The starting design is a helical minibinder of 74 residues, and it has no reliably predicted way of sitting on its target, the ribonuclease VapC from Synechococcales. Every structure and binding outcome described here is computed rather than measured.

Target sequence: MSGCLLDVNVWVAAAFELHPAHRTAQALLVNGFTTSPALFCHATQQSFLSLVSTPTISRAYGVGVLSNRDALAALAAFQSLPQVEWIDEPLDLEALWWSMAGMKEAAPKRWMDAYLAAFAIRTSTQLVTLDQDFRQFLGAGLDLRLLGVDAS

Starting design: MEEQRRRLRAAFDSFPDDSAARRIYRVVLLMQLQLEVAREEGGDDEEAARERARELLDVPREELEAMAERRAAQ

Folding the sequences together gives this model.
């Protein structure tokens, strides 16, 4: 079954009440996955654990410091939601991933963005993200859902 | 859903009051509350449940927390 691969910035927005996109991420998780799951993969699990255990990030959103154990507990909480599932890395990812990011310039951020885009393309999932830069992969066949920050 | 709610609540109760993990668990418990209430109030009508979920997104946080406390007391 296809589903929605959520970029880590959506999970982080959902975790922190003071995040400017918190309400949008909350709405998505509560009502957005009635027919298909919200997906973690190992890359987004790793990014989630790293980001929420980064003190400058958790302090900026008013939560204090999460230890690595706290980060694991937070991930487990989200994975306990019935609409949240995990998806394994697809075969034949490398060729697409490397073609999308193997440019002449130095662009280290593009490696992870292209990885997730290629992941979504190869698994026929919709990538859900706050990062408008993913538009650059639409020509490669990315099914993209862009979220905005909370509006009043 | 009831089993997952019970596990989430037990984990929440196990954290110290001032821990960062407890704050994130509270966020997830509120999301689970919104999902459960929308499903219960919509009954067998999927469209009614979706409409209620949308309405619950507009409920003030304090009112959602009061709803959670009333349901935990049951």
């Amino acid at each position: 079954m296809s589903g929605c691969l959520l970029d880590v910035n959506v999970w982080v927005a959902a975790a922190f009440e003071l995040h400017p996109a918190h309400r949008t991420a909350q709405a998505l998780l509560v009502n957005g996955f009635t027919t298909s799951p919200a997906l973690f993969c190992h890359a987004t699990q790793q990014s989630f654990l790293s980001l929420v255990s980064t003190p400058t990030i958790s302090r900026a959103y008013g939560v204090g410091v999460l230890s690595n154990r706290d980060a694991l507990a937070a991930l487990a909480a989200f994975q306990s939601l019935p609409q949240v599932e995990w998806i394994d890395e697809p075969l034949d990812l490398e060729a697409l991933w490397w073609s999308m990011a193997g440019m002449k310039e130095a662009a280290p951020k593009r490696w992870m963005d292209a990885y997730l885009a290629a992941f979504a393309i190869r698994t026929s999932t919709q990538l859900v993200t706050l990062d408008q830069d993913f538009r650059q992969f639409l020509g490669a066949g990315l099914d993209l859902r862009l979220l905005g920050v909370d509006a009043s | 859903m009831e089993e997952q709610r019970r596990r989430l609540r037990a984990a929440f109760d196990s954290f110290p009051d001032d821990s960062a993990a407890r704050r994130i668990y509270r966020v997830v418990l509120l999301m689970q509350l919104q999902l459960e209430v929308a499903r219960e109030e919509g009954g067998d009508d999927e469209e009614a449940a979706r409409e209620r979920a949308r309405e619950l997104l507009d409920v003030p946080r304090e009112e959602l927390e009061a709803m959670a406390e009333r349901r935990a007391a049951q």

Substitutions are always in the binder, and target residues are identified as such. Each variant is built on the best design so far and compared with it.

Q: Would A21S, V28A and R39Q together be considered an affinity-maturing change?

A: No, they erode predicted affinity. All lie in helix 2, where they add a hydroxyl, shrink a hydrophobic side chain and remove a positive charge. Neither design settles into a dependable position on the target, so no contact explains the decline.

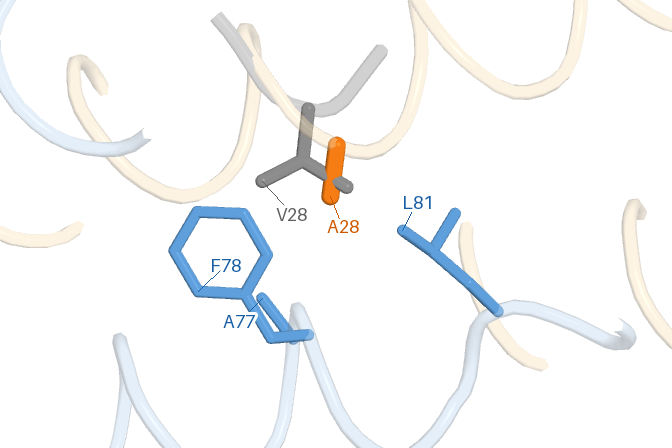
V28A beside target A77, F78 and L81, with the old side chain gray, the new one orange and target residues blue. Dashes in these pictures mark polar contacts in a single prediction; the text follows the consensus of the predictions, so the two can differ.

Q: Do V27M, M31F and A53L leave binding unchanged?

A: No, predicted binding goes down. Positions 27 and 31 in helix 2 and position 53 in helix 3 all gain hydrophobic bulk. Larger side chains can bury more surface when they fit, but these leave the binder's placement uncertain.

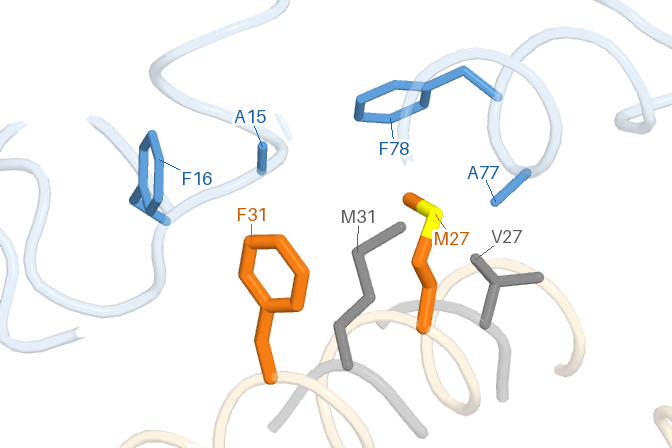
M31F and V27M with target A15, F16, A77 and F78, the old binder laid onto the new pose.

Q: Would the variant with I24Q, V27H and Q34E be a stronger or a weaker candidate for binding the target?

A: Weaker, the prediction suggests. Helix 2 trades two branched hydrophobic side chains for polar ones and gains a negative charge. Such groups are costly to bury without partners, though there is no trustworthy pose to show whether that matters here.

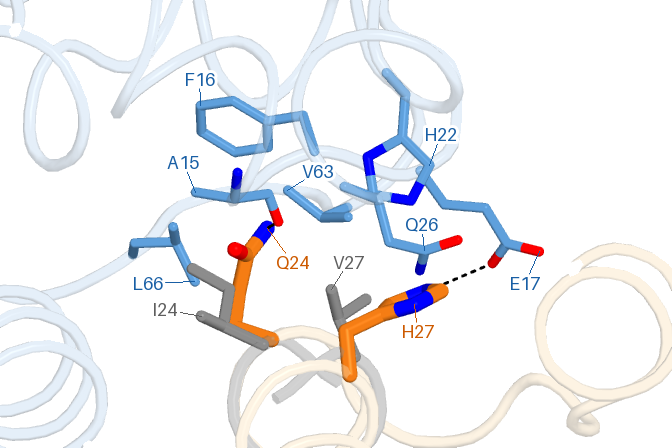
I24Q and V27H with target F16, E17, H22, V63 and L66.

Q: Is the variant with A20Y, M31L and D58I a weaker or stronger partner for the target?

A: Weaker, as modelled. Helix 2 gains an aromatic ring and swaps flexible methionine for branched leucine, while helix 3 loses an acidic group. The binding position remains unresolved, and so does the cause.

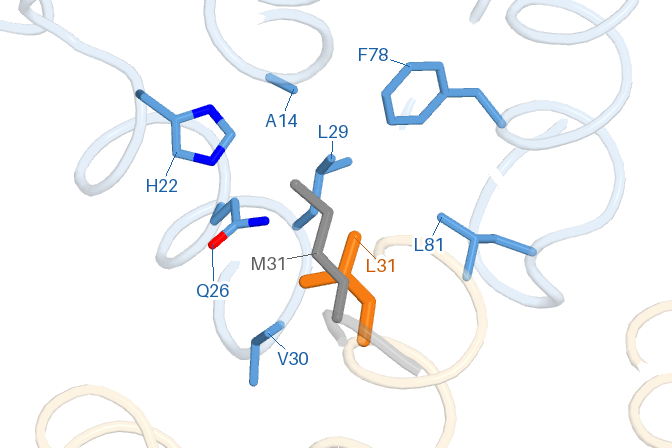
M31L among target Q26, L29, V30, F78 and L81.

Q: In your opinion, do Q4F, R26S and V27F push the binder's affinity up or down?

A: Down, by prediction. Phenylalanines enter helices 1 and 2, and a small serine replaces the long, charged R26 in helix 2. The extra aromatic surface does not give the binder a definite site.

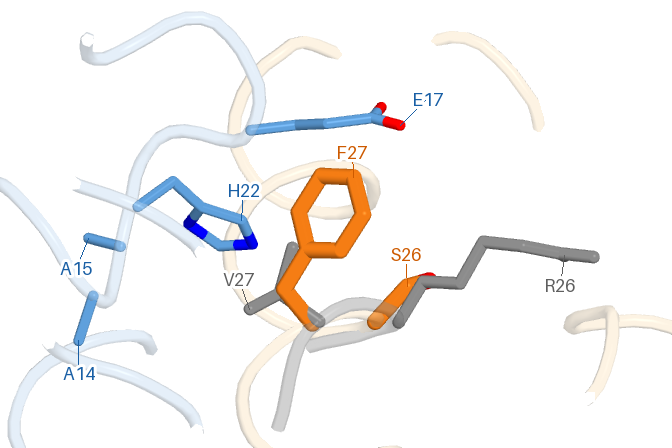
V27F and R26S with target A14, A15, E17 and H22.

Q: Suppose I24M, V28S and L57A are introduced. What happens to binding?

A: Predicted binding decreases. In helix 2, position 24 becomes more flexible and position 28 small and polar, while position 57 in helix 3 loses most of its side chain. Reduced hydrophobic surface could be responsible, but no reliable contacts confirm it.

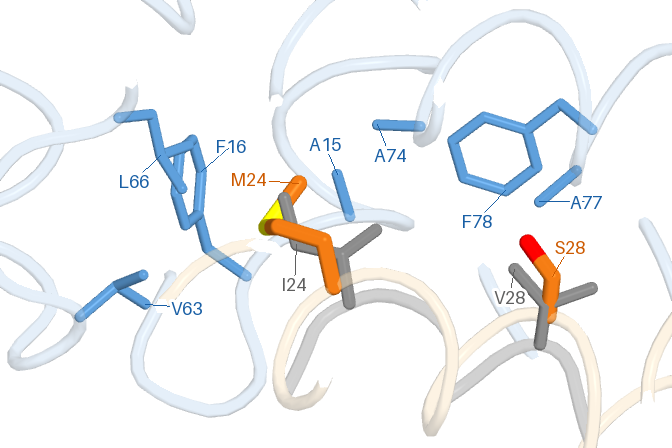
I24M and V28S with target F16, L66, A74, A77 and F78.

Q: Would Q34N, R54Y and R61H count as affinity maturation?

A: No, computed affinity falls. The amide side chain in helix 2 shortens, and arginines in helices 3 and 4 give way to rings. Asparagine generally suits a helix less well than glutamine, but the effects cannot be separated, and the complex is still poorly defined.

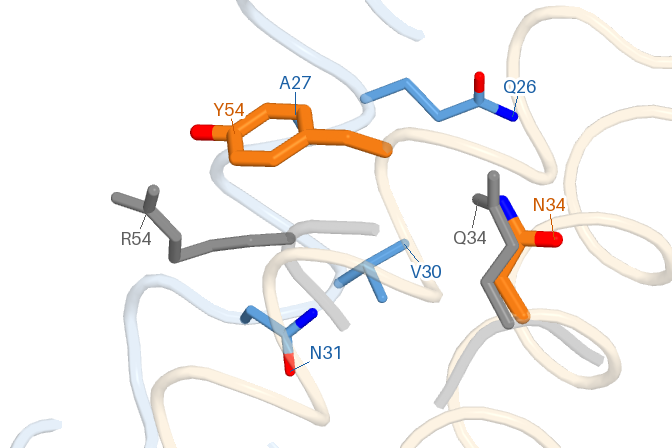
Q34N and R54Y with target Q26, A27, V30 and N31.

Q: Is binding unchanged by Q4F, V27S and L57R?

A: No, it is predicted to drop. Helix 1 gains an aromatic group, while hydrophobic residues in helices 2 and 3 become polar and charged, respectively. Without a credible docked arrangement, the drop cannot be traced to any of them.

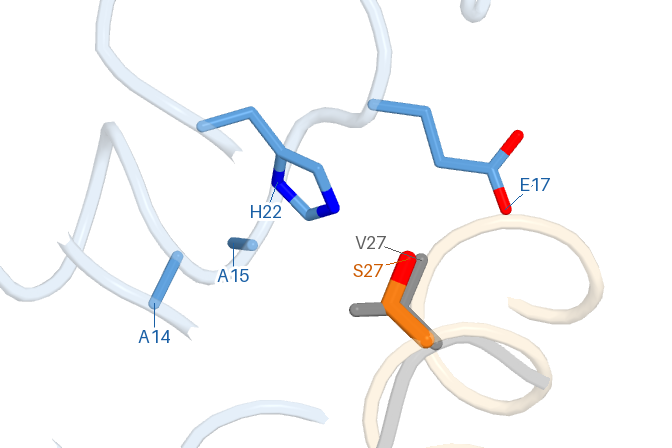
V27S beside target A14, A15, E17 and H22.

Q: Would Q4N, F15M and V28Y make a stronger or a weaker candidate?

A: Weaker, it seems from the model. Helix 1 gets a shorter amide, loop position 15 loses its ring, and compact V28 in helix 2 becomes a bulky tyrosine. The pose is again too uncertain to supply a reason.

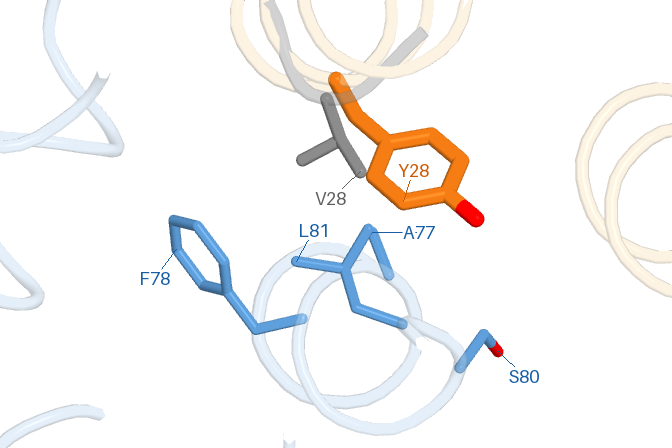
V28Y beside target A77, F78, S80 and L81.

Q: Is the I24L variant a weaker or stronger partner for the target?

A: Weaker, the computation indicates, so the starting design is still the best so far. Leucine matches isoleucine in size but branches farther from the backbone. Shape may therefore matter at this helix 2 position, although neither version yields dependable contacts.

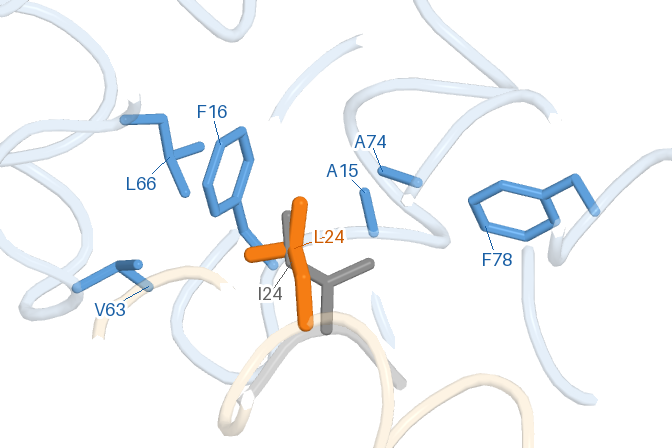
I24L among target F16, V63, L66, A74 and F78.

Q: What is your view on whether A21L pushes affinity up or down?

A: Up, and by a large predicted margin. The binder now takes a well-defined position, with L21 in helix 2 resting against target D70, A73 and A74. Target alanines leave room for a neighbor to approach closely, and leucine probably covers this shallow surface in a way that the original methyl group cannot. As the only substitution, A21L earns the credit and is carried forward.

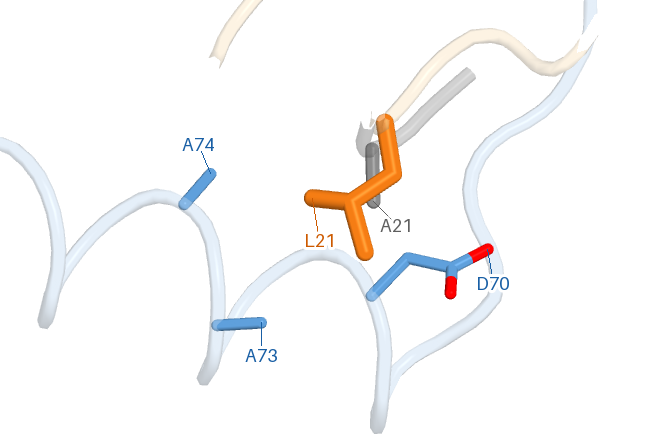
A21L beside target D70, A73 and A74.

Q: If Y25F, L35I and E51R are introduced, what happens to binding?

A: Predicted binding increases, and all three join A21L in the best design so far. In helix 2, F25 keeps the tyrosine's packing against target A73 and A77 but gives up its hydrogen bond to the target A73 backbone, so that bond appears dispensable. I35 meets target V30, as leucine does. Position 51 in helix 3 reverses its charge and has no lasting contact with the target in either form. These contacts do not explain the gain or identify its source.

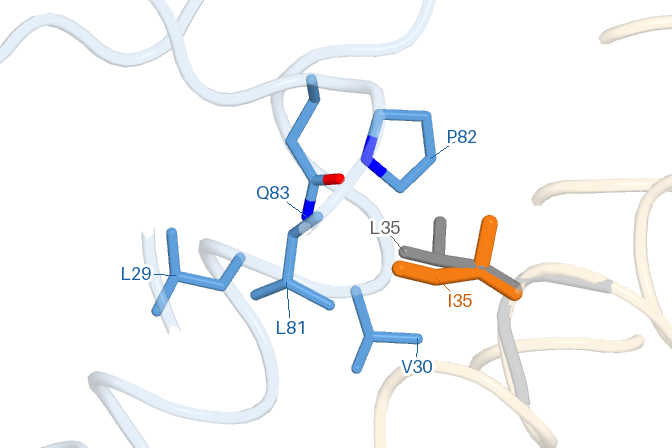
L35I with target L29, V30, L81, P82 and Q83.

Q: Would V28W, M31H and I35V be considered affinity-maturing?

A: No, they sharply erode predicted affinity. In the best design so far, these helix 2 positions cover a largely hydrophobic patch: V28 lies against target A77, F78 and L81, M31 against target Q26, L29, V30 and F78, and I35 against target V30. The variant loses its defined pose altogether. Tryptophan may be too large and histidine too polar for this patch, and valine offers less reach than isoleucine, but none is isolated here.

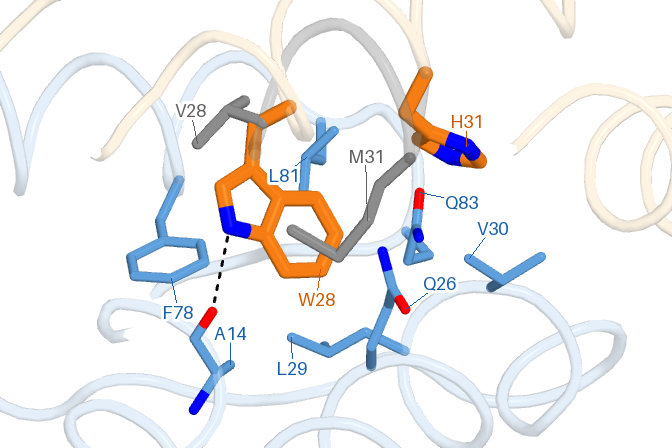
V28W and M31H with target Q26, L29, V30, F78 and L81.

Q: Do Q4R, L21S and A53M leave binding as it is?

A: No, modelled binding goes far down. S21 forms a hydrogen bond to target D70 but lacks leucine's contacts with target A73 and A74. Position 4 still touches target S80, and M53 adds target V30 to the existing contact with target N31. Elsewhere, I24 shifts from target A74 to F16, V27 leaves target H22, and M31 leaves target F78. Given the effect of A21L alone, losing the leucine is the likeliest cause.

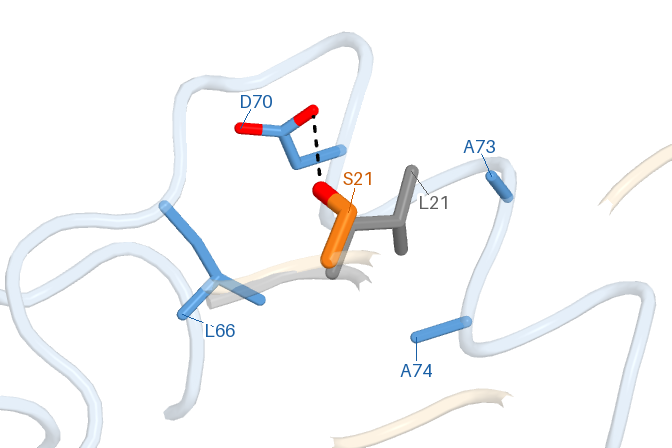
L21S beside target L66, D70, A73 and A74.

Q: Would the variant with M31L, Q34W and L57Y be a stronger or a weaker candidate?

A: Much weaker, according to the prediction. L31 keeps target Q26 and L29 and picks up target L81, but loses target V30 and F78. W34 spreads over target Q26, A27 and V30 without glutamine's hydrogen bond to target Q26. L57 normally covers those same residues, whereas Y57 makes no persistent contact. Q32 gains target L81, while R50 stops packing against target N31. The tryptophan may be crowding helix 3 off its patch, though any of the substitutions could contribute.

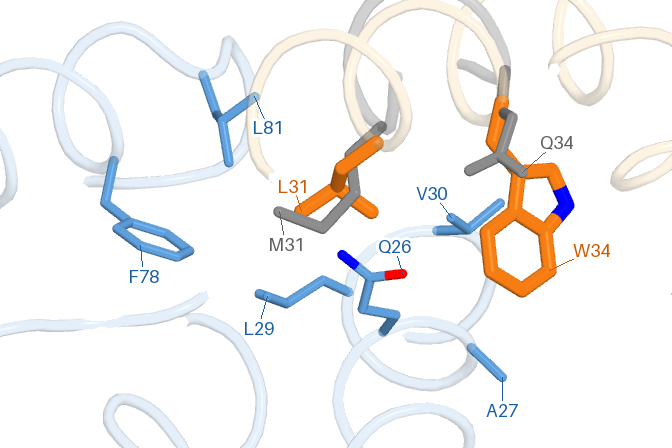
M31L and Q34W with target Q26, A27, L29, V30, F78 and L81.

Q: Do L21R, R23Y and V27I make a weaker or stronger partner?

A: A far weaker one, it appears from the model. R21 forms a salt bridge with target D70 but no longer covers target A73 and A74. Also in helix 2, position 23 moves its hydrogen bond from the backbone of target V63 to that of target E17, and position 27 switches from target H22 to E17. A20 loses target V63 and G64, and M31 loses target F78. As with serine, a polar link from position 21 seems a poor replacement for leucine's packing, although both come with other substitutions.

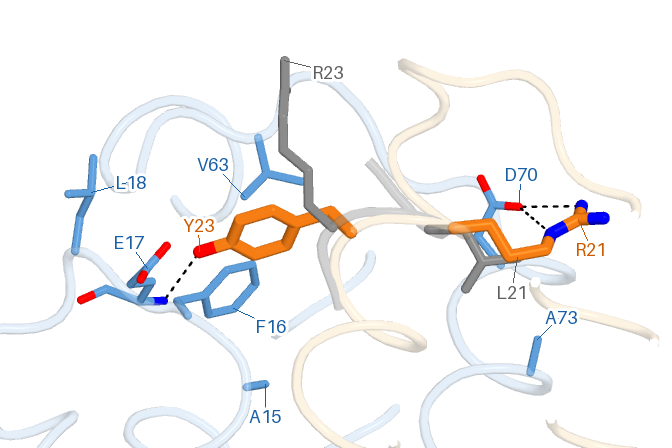
L21R and R23Y with target F16, E17, V63, D70 and A73.

Q: Would you say Q34M, A49R and R61E push affinity up or down?

A: Up, in the prediction, and all three are carried forward. M34 gives up the hydrogen bond to target Q26 and lies against both target Q26 and V30. Position 49 in helix 3 has no stable target contact before or after. In helix 4, R61E replaces a salt bridge to target E17 with a nearby like charge, which is normally unfavorable. However, R26 now pairs with target E17, and I24 gains target F16. The new packing and replacement salt bridge may outweigh the repulsion, but no single substitution can be credited.

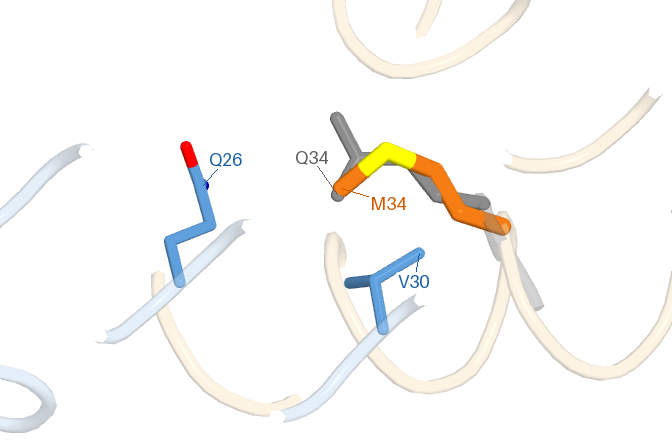
Q34M beside target Q26 and V30.

Q: What happens to binding when I24Y is introduced?

A: Predicted binding decreases steeply. I24 nestles among target F16, L66 and A74. Tyrosine keeps target A74, hydrogen-bonds to its backbone and reaches target A15 and F78, but loses target F16 and L66. Its neighbors are affected too: A20 parts from target G64 and L66, and L21 from target A74. The long ring probably fits poorly and unseats this end of helix 2.

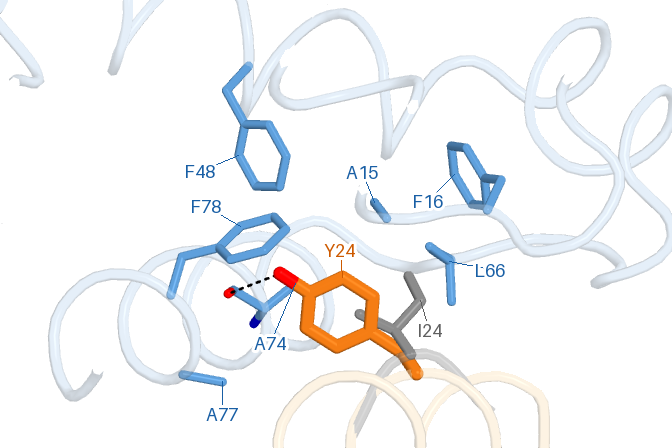
I24Y among target A15, F16, L66, A74 and F78.

Q: Would V28M be considered an affinity-maturing change?

A: No, it greatly erodes computed affinity. Methionine retains valine's contacts with target A77 and F78 but misses target L81. Along the same helix, L21 and I24 both lose target A74, and M31 loses target F78. Since both side chains are hydrophobic, shape is the likely issue: compact valine seems to let the helix lie close, while the longer chain disturbs its seating.

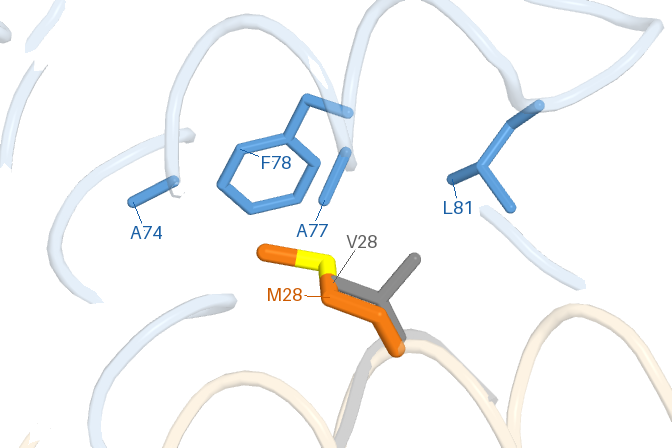
V28M beside target A74, A77, F78 and L81.

The best design overall carries A21L, Y25F, Q34M, L35I, A49R, E51R and R61E. It is predicted to bind far better than the starting design, with a confidently modelled interface.

Final design: MEEQRRRLRAAFDSFPDDSALRRIFRVVLLMQLMIEVAREEGGDDEEARRRRARELLDVPEEELEAMAERRAAQ

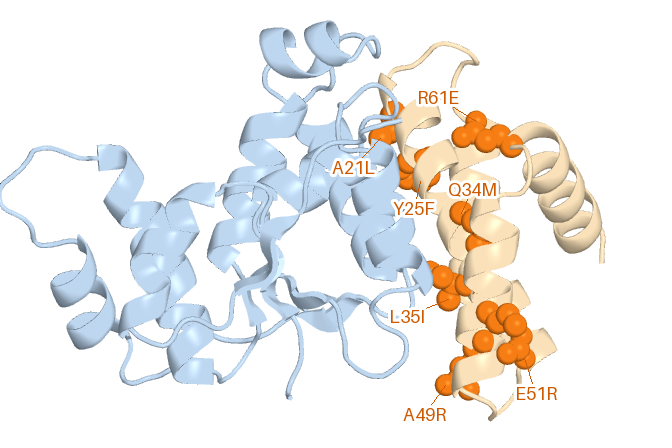
The whole final complex, with the target pale blue, the binder pale orange and side chains that differ from the start as orange spheres.

For this target, the predictions favor a closely fitted hydrophobic face on binder helix 2. The clearest preferences, each supported by a lone substitution, are leucine at 21 over target D70, A73 and A74, isoleucine at 24 against target F16, L66 and A74, and valine at 28 against target A77, F78 and L81. Combined substitutions give less direct support for phenylalanine at 25, a flexible methionine at 31 reaching target F78, and the nonpolar M34 and I35 around target V30, backed by L57 from helix 3. Polar contacts border this face in the final model: R23 bonds to the backbone of target G62, R26 pairs with target E17, and E46 and R50 bond to target T34.

The predictions disfavor larger side chains at 24 and 28, and even the same-sized leucine fares worse at 24 in the starting design. Variants that shrink 28, put a polar residue at 21, or replace V27, M31 or L57 also do worse, though always alongside other changes. Above all, they favor preserving the close packing along helix 2, since added hydrogen bonds or salt bridges do not rescue the variants that lose it.